Designing an antibody Fv against a formiminotransferase-containing protein

A lysine in a loop of the target reaches between the antibody's heavy chain (HC) and light chain (LC), with strands and helices completing the site around it. The target is a formiminotransferase-containing protein from an Elusimicrobiota bacterium, and the sequence shown may be just one domain of it. Every structure and every change in binding described here is a computed prediction, not a measurement.

Target sequence: MGLVECVPNFSEGQNDEVISQITNAMGSVKGIKILDIEKDPNHNRCVISFVGSEDVVVEAAFKGIKKSI

Starting design: VH: EVQLEESGPELVKPGASVKISCKASGYNITEYTMNWLRQKPGQGLEWIGWVRSILENYNEKFKDKATLTADTSSSIVYMHLSSLTSDDNAVYFCTRDNDDGAIEYWGEGTLLTVSS VL: DILMTQTPLSLPVSLGDQASISCRSSQSLETIFGNSGLEWYLQKPGQSPTLLIYKASNRASGVPDRFSGSGSGTDFTLKISRVEAEDLGVYYCFQDRYQPETFGAGTKLEVK

This is the structural model for those sequences.
Amino acid sequence: MGLVECVPNFSEGQNDEVISQITNAMGSVKGIKILDIEKDPNHNRCVISFVGSEDVVVEAAFKGIKKSI
Amino acid sequence: EVQLEESGPELVKPGASVKISCKASGYNITEYTMNWLRQKPGQGLEWIGWVRSILENYNEKFKDKATLTADTSSSIVYMHLSSLTSDDNAVYFCTRDNDDGAIEYWGEGTLLTVSS
Amino acid sequence: DILMTQTPLSLPVSLGDQASISCRSSQSLETIFGNSGLEWYLQKPGQSPTLLIYKASNRASGVPDRFSGSGSGTDFTLKISRVEAEDLGVYYCFQDRYQPETFGAGTKLEVK
């Protein structure tokens, strides 16, 4: 079972607390490693890169999306 | 066929560091998550962290105590423990997860004794 | 961190009895796939733990069918239908849904 990198975008680029909440939710899933957080305040967007196995990354993506709503 | 061979017991002085090894055979260590756990005398189990390929992650409790590395060419994973005290007295296990994330294979454990 | 609460902490039995061990998690362990990241391990004296049950109810290879796991969400149970001498030791529940992965405190199954 191989490792998969995911690079989702979220509609928050300015509020560090919100970005941290999203990142922590995704990183809380077992087997996930957060690799990078890129902010784009001008477009109010961030990119959170993470890695894990196929099922684990799906769980983490769901947690991130759920936290961002 | 899967085997995890831990390095032998360690007796060390307070303040020292130690590097515990786990030789894995029967599989490619880049394809499975391996863990380190500890068990203090007469107590339960604590998860320290995982390593997979070139990635590692830690229980926050152990972030300043333990460093996990892997040598994929030799199929050995390592745990370096620093600034040892008697609180670090424990048996340390290396383990491998199965495809479902459960800990299927366990090393025999490495007894660490920090002299008081 | 997810707190895992096992009850009882000590379970004295006669051989041949049924035994039941409870594990409760401080948060739901259910994944989006509908399974739960909950395992049971047995540690016999002087040995490494061995896997009994994974995903709450699946027996690991070689585990006798007198062992069964049940539960979902936050409440889980391990049952042993007829305790044998080889079953004595400490039973741990373990969650692998969230980092840091955490164990229960253990339940010692012993002869009364």

Numbering is sequential along each chain shown. Residues marked HC or LC belong to the antibody, and all others to the target. Each variant is made from, and compared with, the best design so far, called the working design.

1. Is HC Glu56Asp/LC Arg97Leu predicted to bind better than, worse than or the same as the working design? Result: Better, and both edits are kept. In CDR-H2, HC Asp56 preserves the salt bridge and backbone hydrogen bond to target Lys33. In CDR-L3, LC Arg97 pairs with target Glu59 but also lies near the like-charged Lys63. Leucine packs against Glu59 instead and keeps the backbone bond to Lys30. Relief of that repulsion may outweigh losing both the salt bridge and LC Tyr98's hydrogen bond to Lys63, though this variant cannot separate the edits.

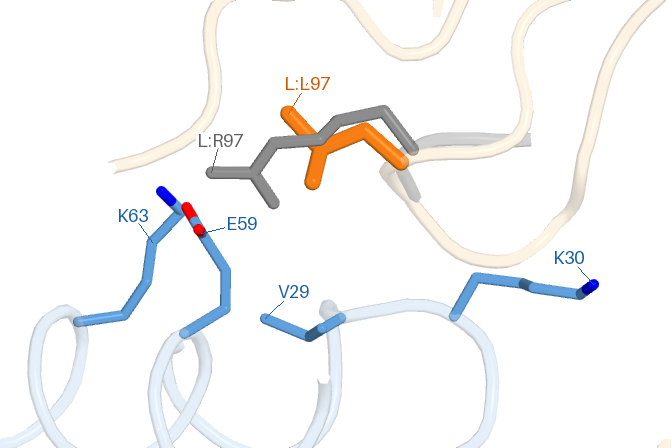
LC Arg97Leu, with the old side chain gray, the new one orange, and target Val29, Lys30, Glu59 and Lys63 blue. Throughout, dashed lines are the polar contacts of just the one model drawn; the text goes by what most predictions agree on, which may be fewer bonds.

2. True or false: HC Leu55Glu/Asp99Asn is predicted to bind less tightly than the working design. Result: True, so it is dropped. HC Leu55, in CDR-H2, rests on target Leu3 and Val51. Glutamate keeps those contacts and adds a salt bridge to Lys33, but placing a charge against hydrophobic side chains may cost more than the bridge returns. The CDR-H3 edit, which removes a faint contact with target Met1, could also contribute.

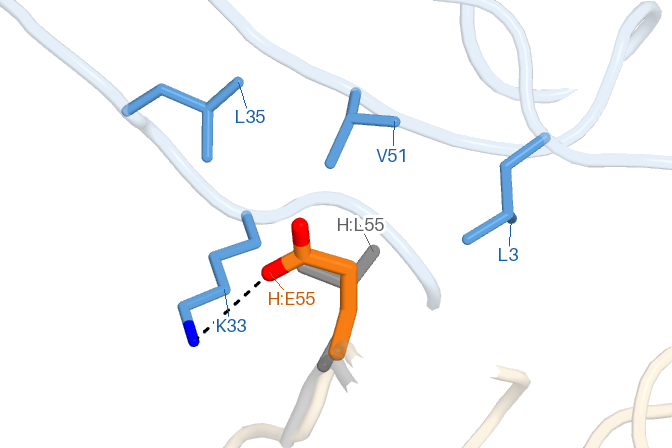
HC Leu55Glu with target Leu3, Lys33, Leu35 and Val51.

3. Is LC Phe33Trp/Asp96Arg a predicted upgrade for binding? Result: No, it is a large downgrade, and no reliable complex emerges. In the working design, LC Phe33 of CDR-L1 lies against helical target residues Asp55 and Val58, while LC Asp96 of CDR-L3 grazes Lys30. Tryptophan may be too big for its place, or arginine may repel the lysine.

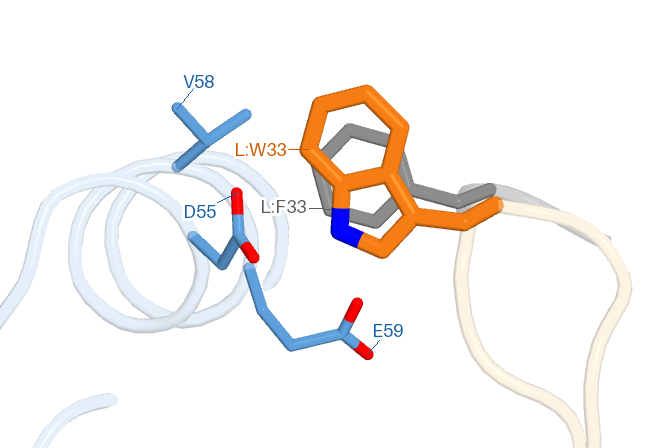
LC Phe33Trp with target Asp55, Val58 and Glu59.

4. True or false: in the model, HC Ser53Asn/LC Glu101Trp would favor binding. Result: False; it would strongly disfavor it, and the binding geometry becomes uncertain. HC Ser53, in CDR-H2, only brushes target Leu3, whereas LC Glu101, in CDR-L3, lies against Lys30. Crowding of that lysine by tryptophan is a plausible cause, although the asparagine is not tested alone.

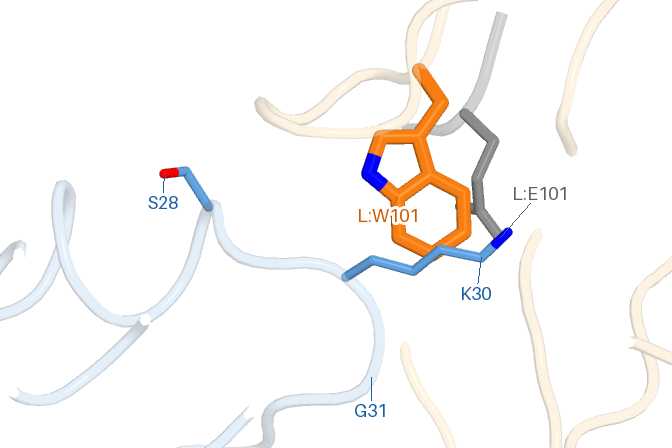
LC Glu101Trp with target Ser28, Lys30 and Gly31.

5. Following LC Asp96Tyr/Glu101Tyr, how does predicted binding compare with the working design's? Result: It is far worse, and the model cannot place the antibody with confidence. Both original residues are acids near target Lys30. Two tyrosines remove negative charge and add bulk around that lysine, and this variant cannot tell the effects apart.

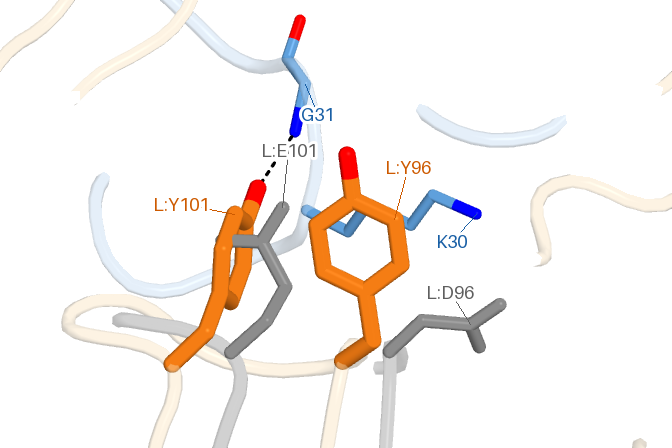
LC Asp96Tyr/Glu101Tyr with target Lys30 and Gly31.

6. After LC Phe33Gly, how well is the antibody expected to bind? Result: Probably much less well than before, with no dependable docking. This lone edit removes the ring that covers target Asp55 and Val58. Glycine offers no side chain for packing and may also loosen CDR-L1, whose neighboring LC Ile32 contacts Val58, Glu59 and Phe62.

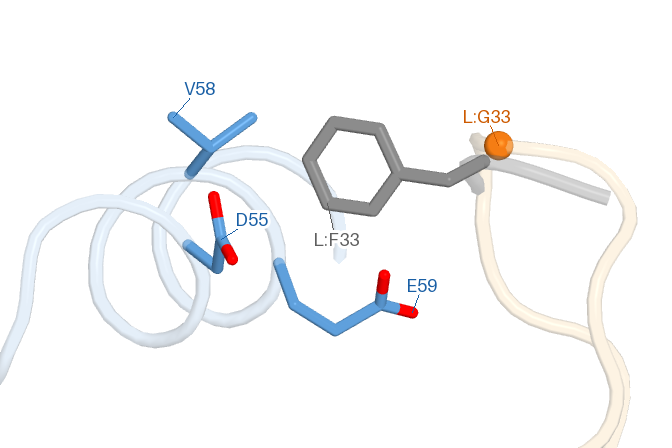
LC Phe33Gly with target Asp55, Val58 and Glu59.

7. Is LC Asp96Glu/Tyr98Trp predicted to be better, worse or the same for binding? Result: Worse, and its placement on the target is doubtful. LC Tyr98, in CDR-L3, packs against target Ser28 and Lys63, while LC Asp96 just reaches Lys30. Both edits keep the general chemistry but enlarge the side chain, which suggests limited room at one or both positions.

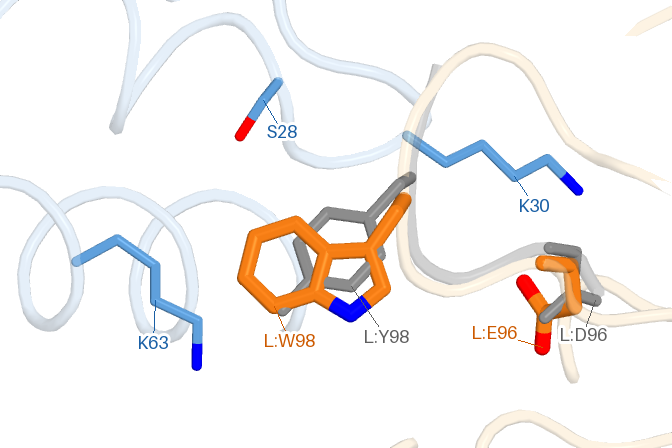
LC Asp96Glu/Tyr98Trp with target Ser28, Lys30 and Lys63.

8. True or false: LC Tyr98Leu is predicted to bind less tightly than the working design. Result: False; binding is roughly equal, and tyrosine stays. Leucine retains the packing on target Ser28 and Lys63 and adds Val29. Elsewhere, HC Leu55 gains contact with Lys33, while LC Gln99 loses its hydrogen bond to the Ile32 backbone. This position apparently can do its packing without an aromatic ring.

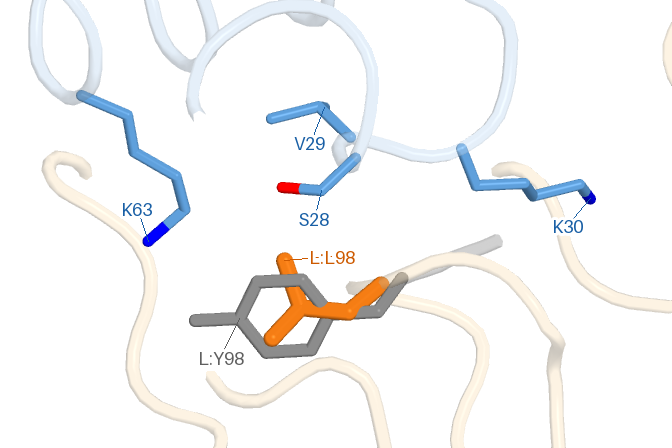
LC Tyr98Leu with target Ser28, Val29, Lys30 and Lys63.

9. Is HC Asp56Tyr/Asn57Arg a predicted upgrade over the working design? Result: No, it is a steep downgrade that leaves no trustworthy model of the complex. HC Asp56 normally pairs with target Lys33, and HC Asn57 hydrogen-bonds to the Ile32 backbone. The edits remove an acid and put a positive charge near the lysine. Together with the extra bulk, that probably disrupts the hold of CDR-H2.

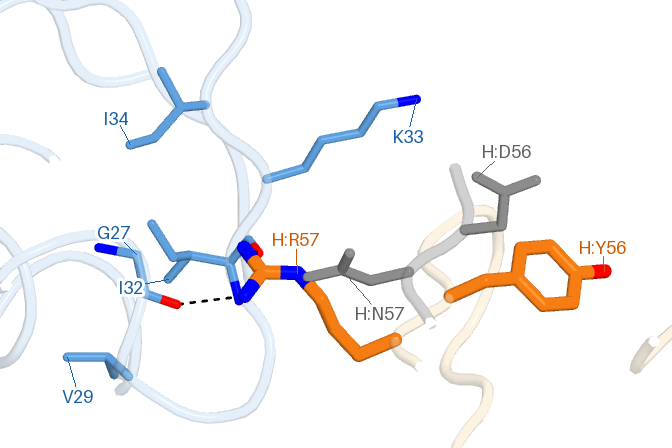
HC Asp56Tyr/Asn57Arg with target Gly27, Val29, Ile32, Lys33 and Ile34.

10. True or false: in the model, HC Gly101Glu/LC Asp96Gly would favor binding. Result: False; binding would be about unchanged, so neither edit is kept. In CDR-H3, HC Gly101's backbone bond to target Lys30 gives way to a hydrogen bond from the glutamate to Ser53. LC Gly96 remains at the fringe of Lys30. HC Leu55 picks up Lys33 and LC Tyr98 picks up Val29, but LC Leu97 leaves Glu59 and LC Gln99 loses its bond to Ile32. The gains and losses seem to cancel.

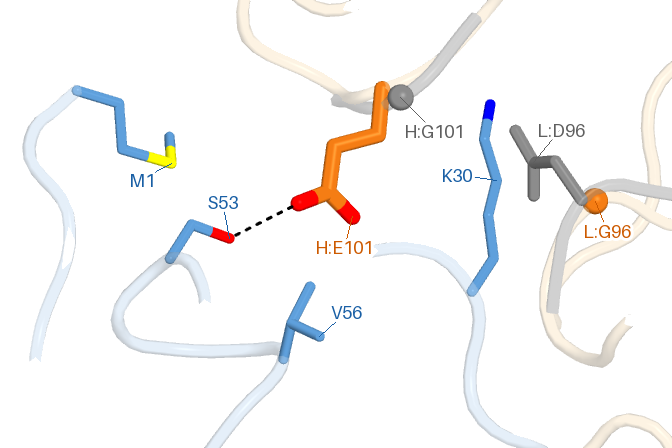
HC Gly101Glu/LC Asp96Gly with target Met1, Lys30, Ser53 and Val56.

11. Following HC Glu31Asp/Ile54Asp, how does predicted binding compare? Result: It is better, and this becomes the working design. HC residue 31, in CDR-H1, hardly reaches target Met1 in either form, and HC residue 54, in CDR-H2, has no lasting target contact before or after. The contacts do not explain the gain.

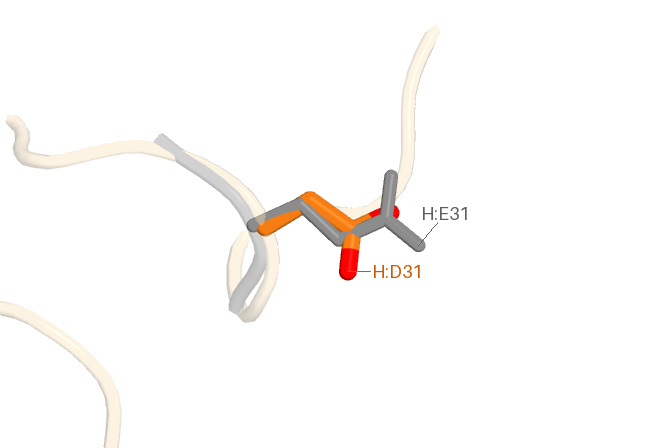
HC Glu31Asp, with no target residue close enough to be drawn.

12. After LC Phe33Tyr/Asp96Ser, how well is the antibody expected to bind? Result: Probably better than before, and both edits carry forward. LC Tyr33 keeps a ring on target Asp55 and adds a hydrogen bond to its backbone, though the Val58 packing is lost. LC Ser96 touches Lys30 as lightly as the aspartate did, and LC Glu101 now forms a salt bridge with that lysine. The tyrosine's new bond is a plausible source of the gain, but neither edit is isolated.

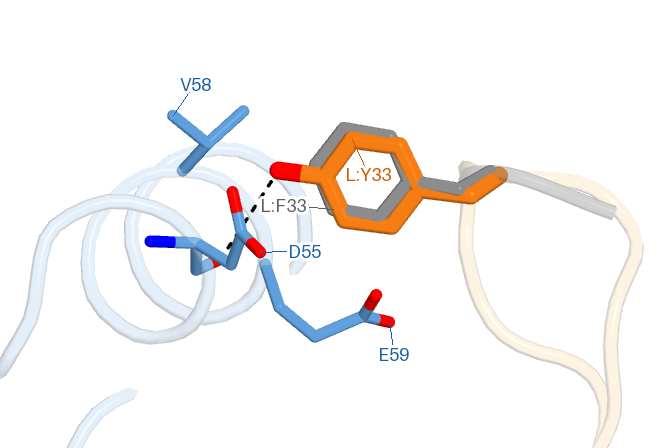
LC Phe33Tyr with target Asp55, Val58 and Glu59.

13. Is LC Glu101Ala predicted to bind better than, worse than or the same as the working design? Result: Better, and the edit is kept. Alanine gives up the salt bridge to target Lys30 but still packs against it, and framework residue HC Trp47 now contacts the lysine too. Room here seems to matter more than charge, which fits the poor showing of the variants with tryptophan or tyrosine at this position.

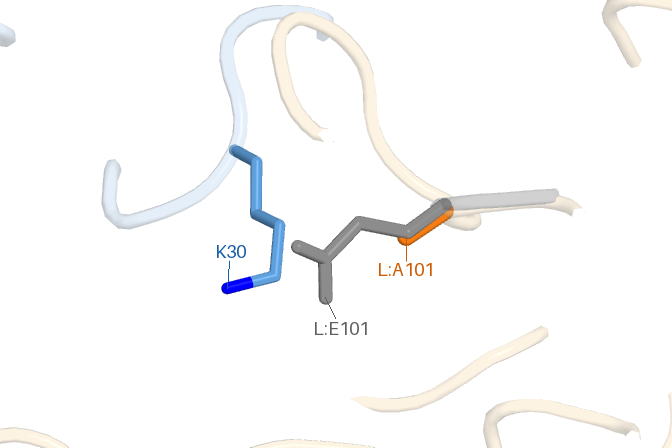
LC Glu101Ala with target Lys30.

14. True or false: HC Trp50Gln/LC Ser96Asp is predicted to bind less tightly than the working design. Result: True, by a wide margin, and the model settles on no clear arrangement. HC Trp50, in CDR-H2, lays its broad ring over target Gly31 and Lys33, a surface that glutamine probably cannot replace. LC residue 96 merely skims Lys30, and earlier working designs tolerate aspartate there, so losing the tryptophan is the likelier cause.

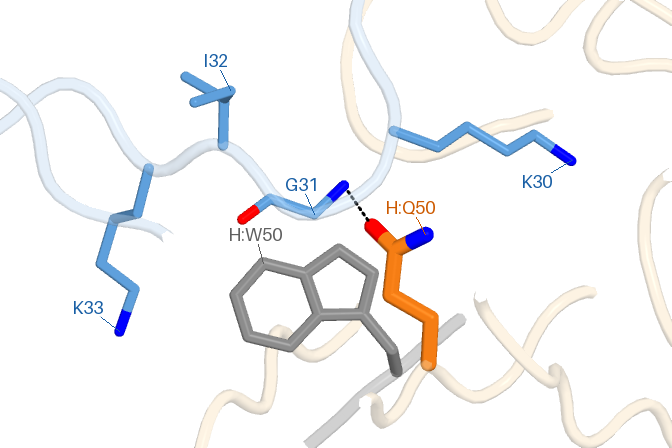
HC Trp50Gln with target Lys30, Gly31, Ile32 and Lys33.

15. Is HC Asp56Glu a predicted upgrade for binding? Result: No, it is a sideways move, and aspartate stays. Either acid makes the salt bridge and backbone hydrogen bond to target Lys33, so length seems unimportant. This reversal also suggests that LC Arg97Leu drives the gain in variant 1, although the surrounding sequence now differs.

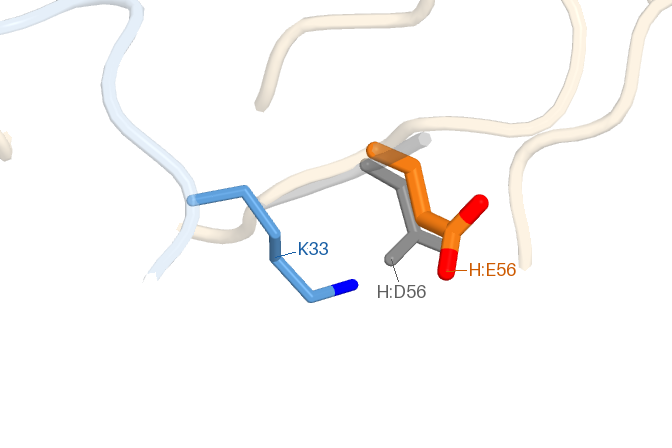
HC Asp56Glu with target Lys33.

16. True or false: in the model, HC Asp97Ser would favor binding. Result: False; it would disfavor it heavily. HC Asp97, in CDR-H3, forms a salt bridge with target Lys30, which serine scarcely reaches. HC Trp50 also loses its packing on Lys33, and a new hydrogen bond from HC Asp99 to the Met1 backbone does not compensate. With LC Glu101 already gone, the lysine is probably left without a charged partner.

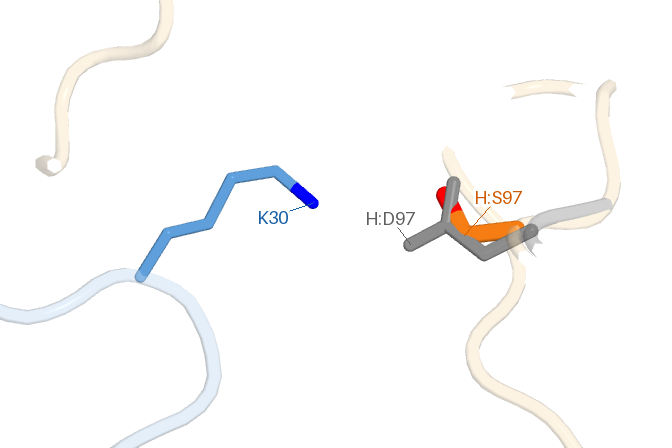
HC Asp97Ser with target Lys30.

The best design overall is variant 13, which carries HC Glu31Asp/Ile54Asp/Glu56Asp and LC Phe33Tyr/Asp96Ser/Arg97Leu/Glu101Ala. It is predicted to bind far better than the starting design, and its interface is modelled with confidence.

Final design: VH: EVQLEESGPELVKPGASVKISCKASGYNITDYTMNWLRQKPGQGLEWIGWVRSDLDNYNEKFKDKATLTADTSSSIVYMHLSSLTSDDNAVYFCTRDNDDGAIEYWGEGTLLTVSS VL: DILMTQTPLSLPVSLGDQASISCRSSQSLETIYGNSGLEWYLQKPGQSPTLLIYKASNRASGVPDRFSGSGSGTDFTLKISRVEAEDLGVYYCFQSLYQPATFGAGTKLEVK

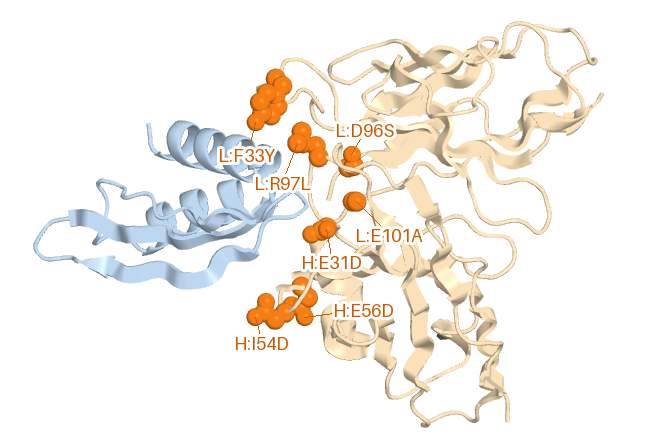
The whole final complex, with the target pale blue, the antibody pale orange and the side chains that differ from the start as orange spheres.

What does this target want from a binder? Around target Lys30, the predictions favor an acid at HC 97, a small side chain at LC 101 and packing from HC Trp47. Near target Lys33, they favor either acid at HC 56, the broad ring of HC Trp50, and a hydrophobic HC Leu55 against Leu3 and Val51. HC Arg52, HC Asn57 and LC Gln99 hydrogen-bond to the target's backbone in the final model, though none is tested alone.

On the helical side, the predictions favor tyrosine or phenylalanine at LC 33, beside the packing of LC Ile32. They also favor an uncharged leucine at LC 97, and accept tyrosine or leucine at LC 98.

The predictions argue against stripping the ring from LC 33 or the acid from HC 97. Variants that add bulk at LC 96 or LC 101, or put arginine near the target's lysines, also fare poorly, though these edits come in pairs. A salt bridge alone is no guide: one variant gains a bridge and is predicted to bind worse, while others give one up and are predicted to bind better.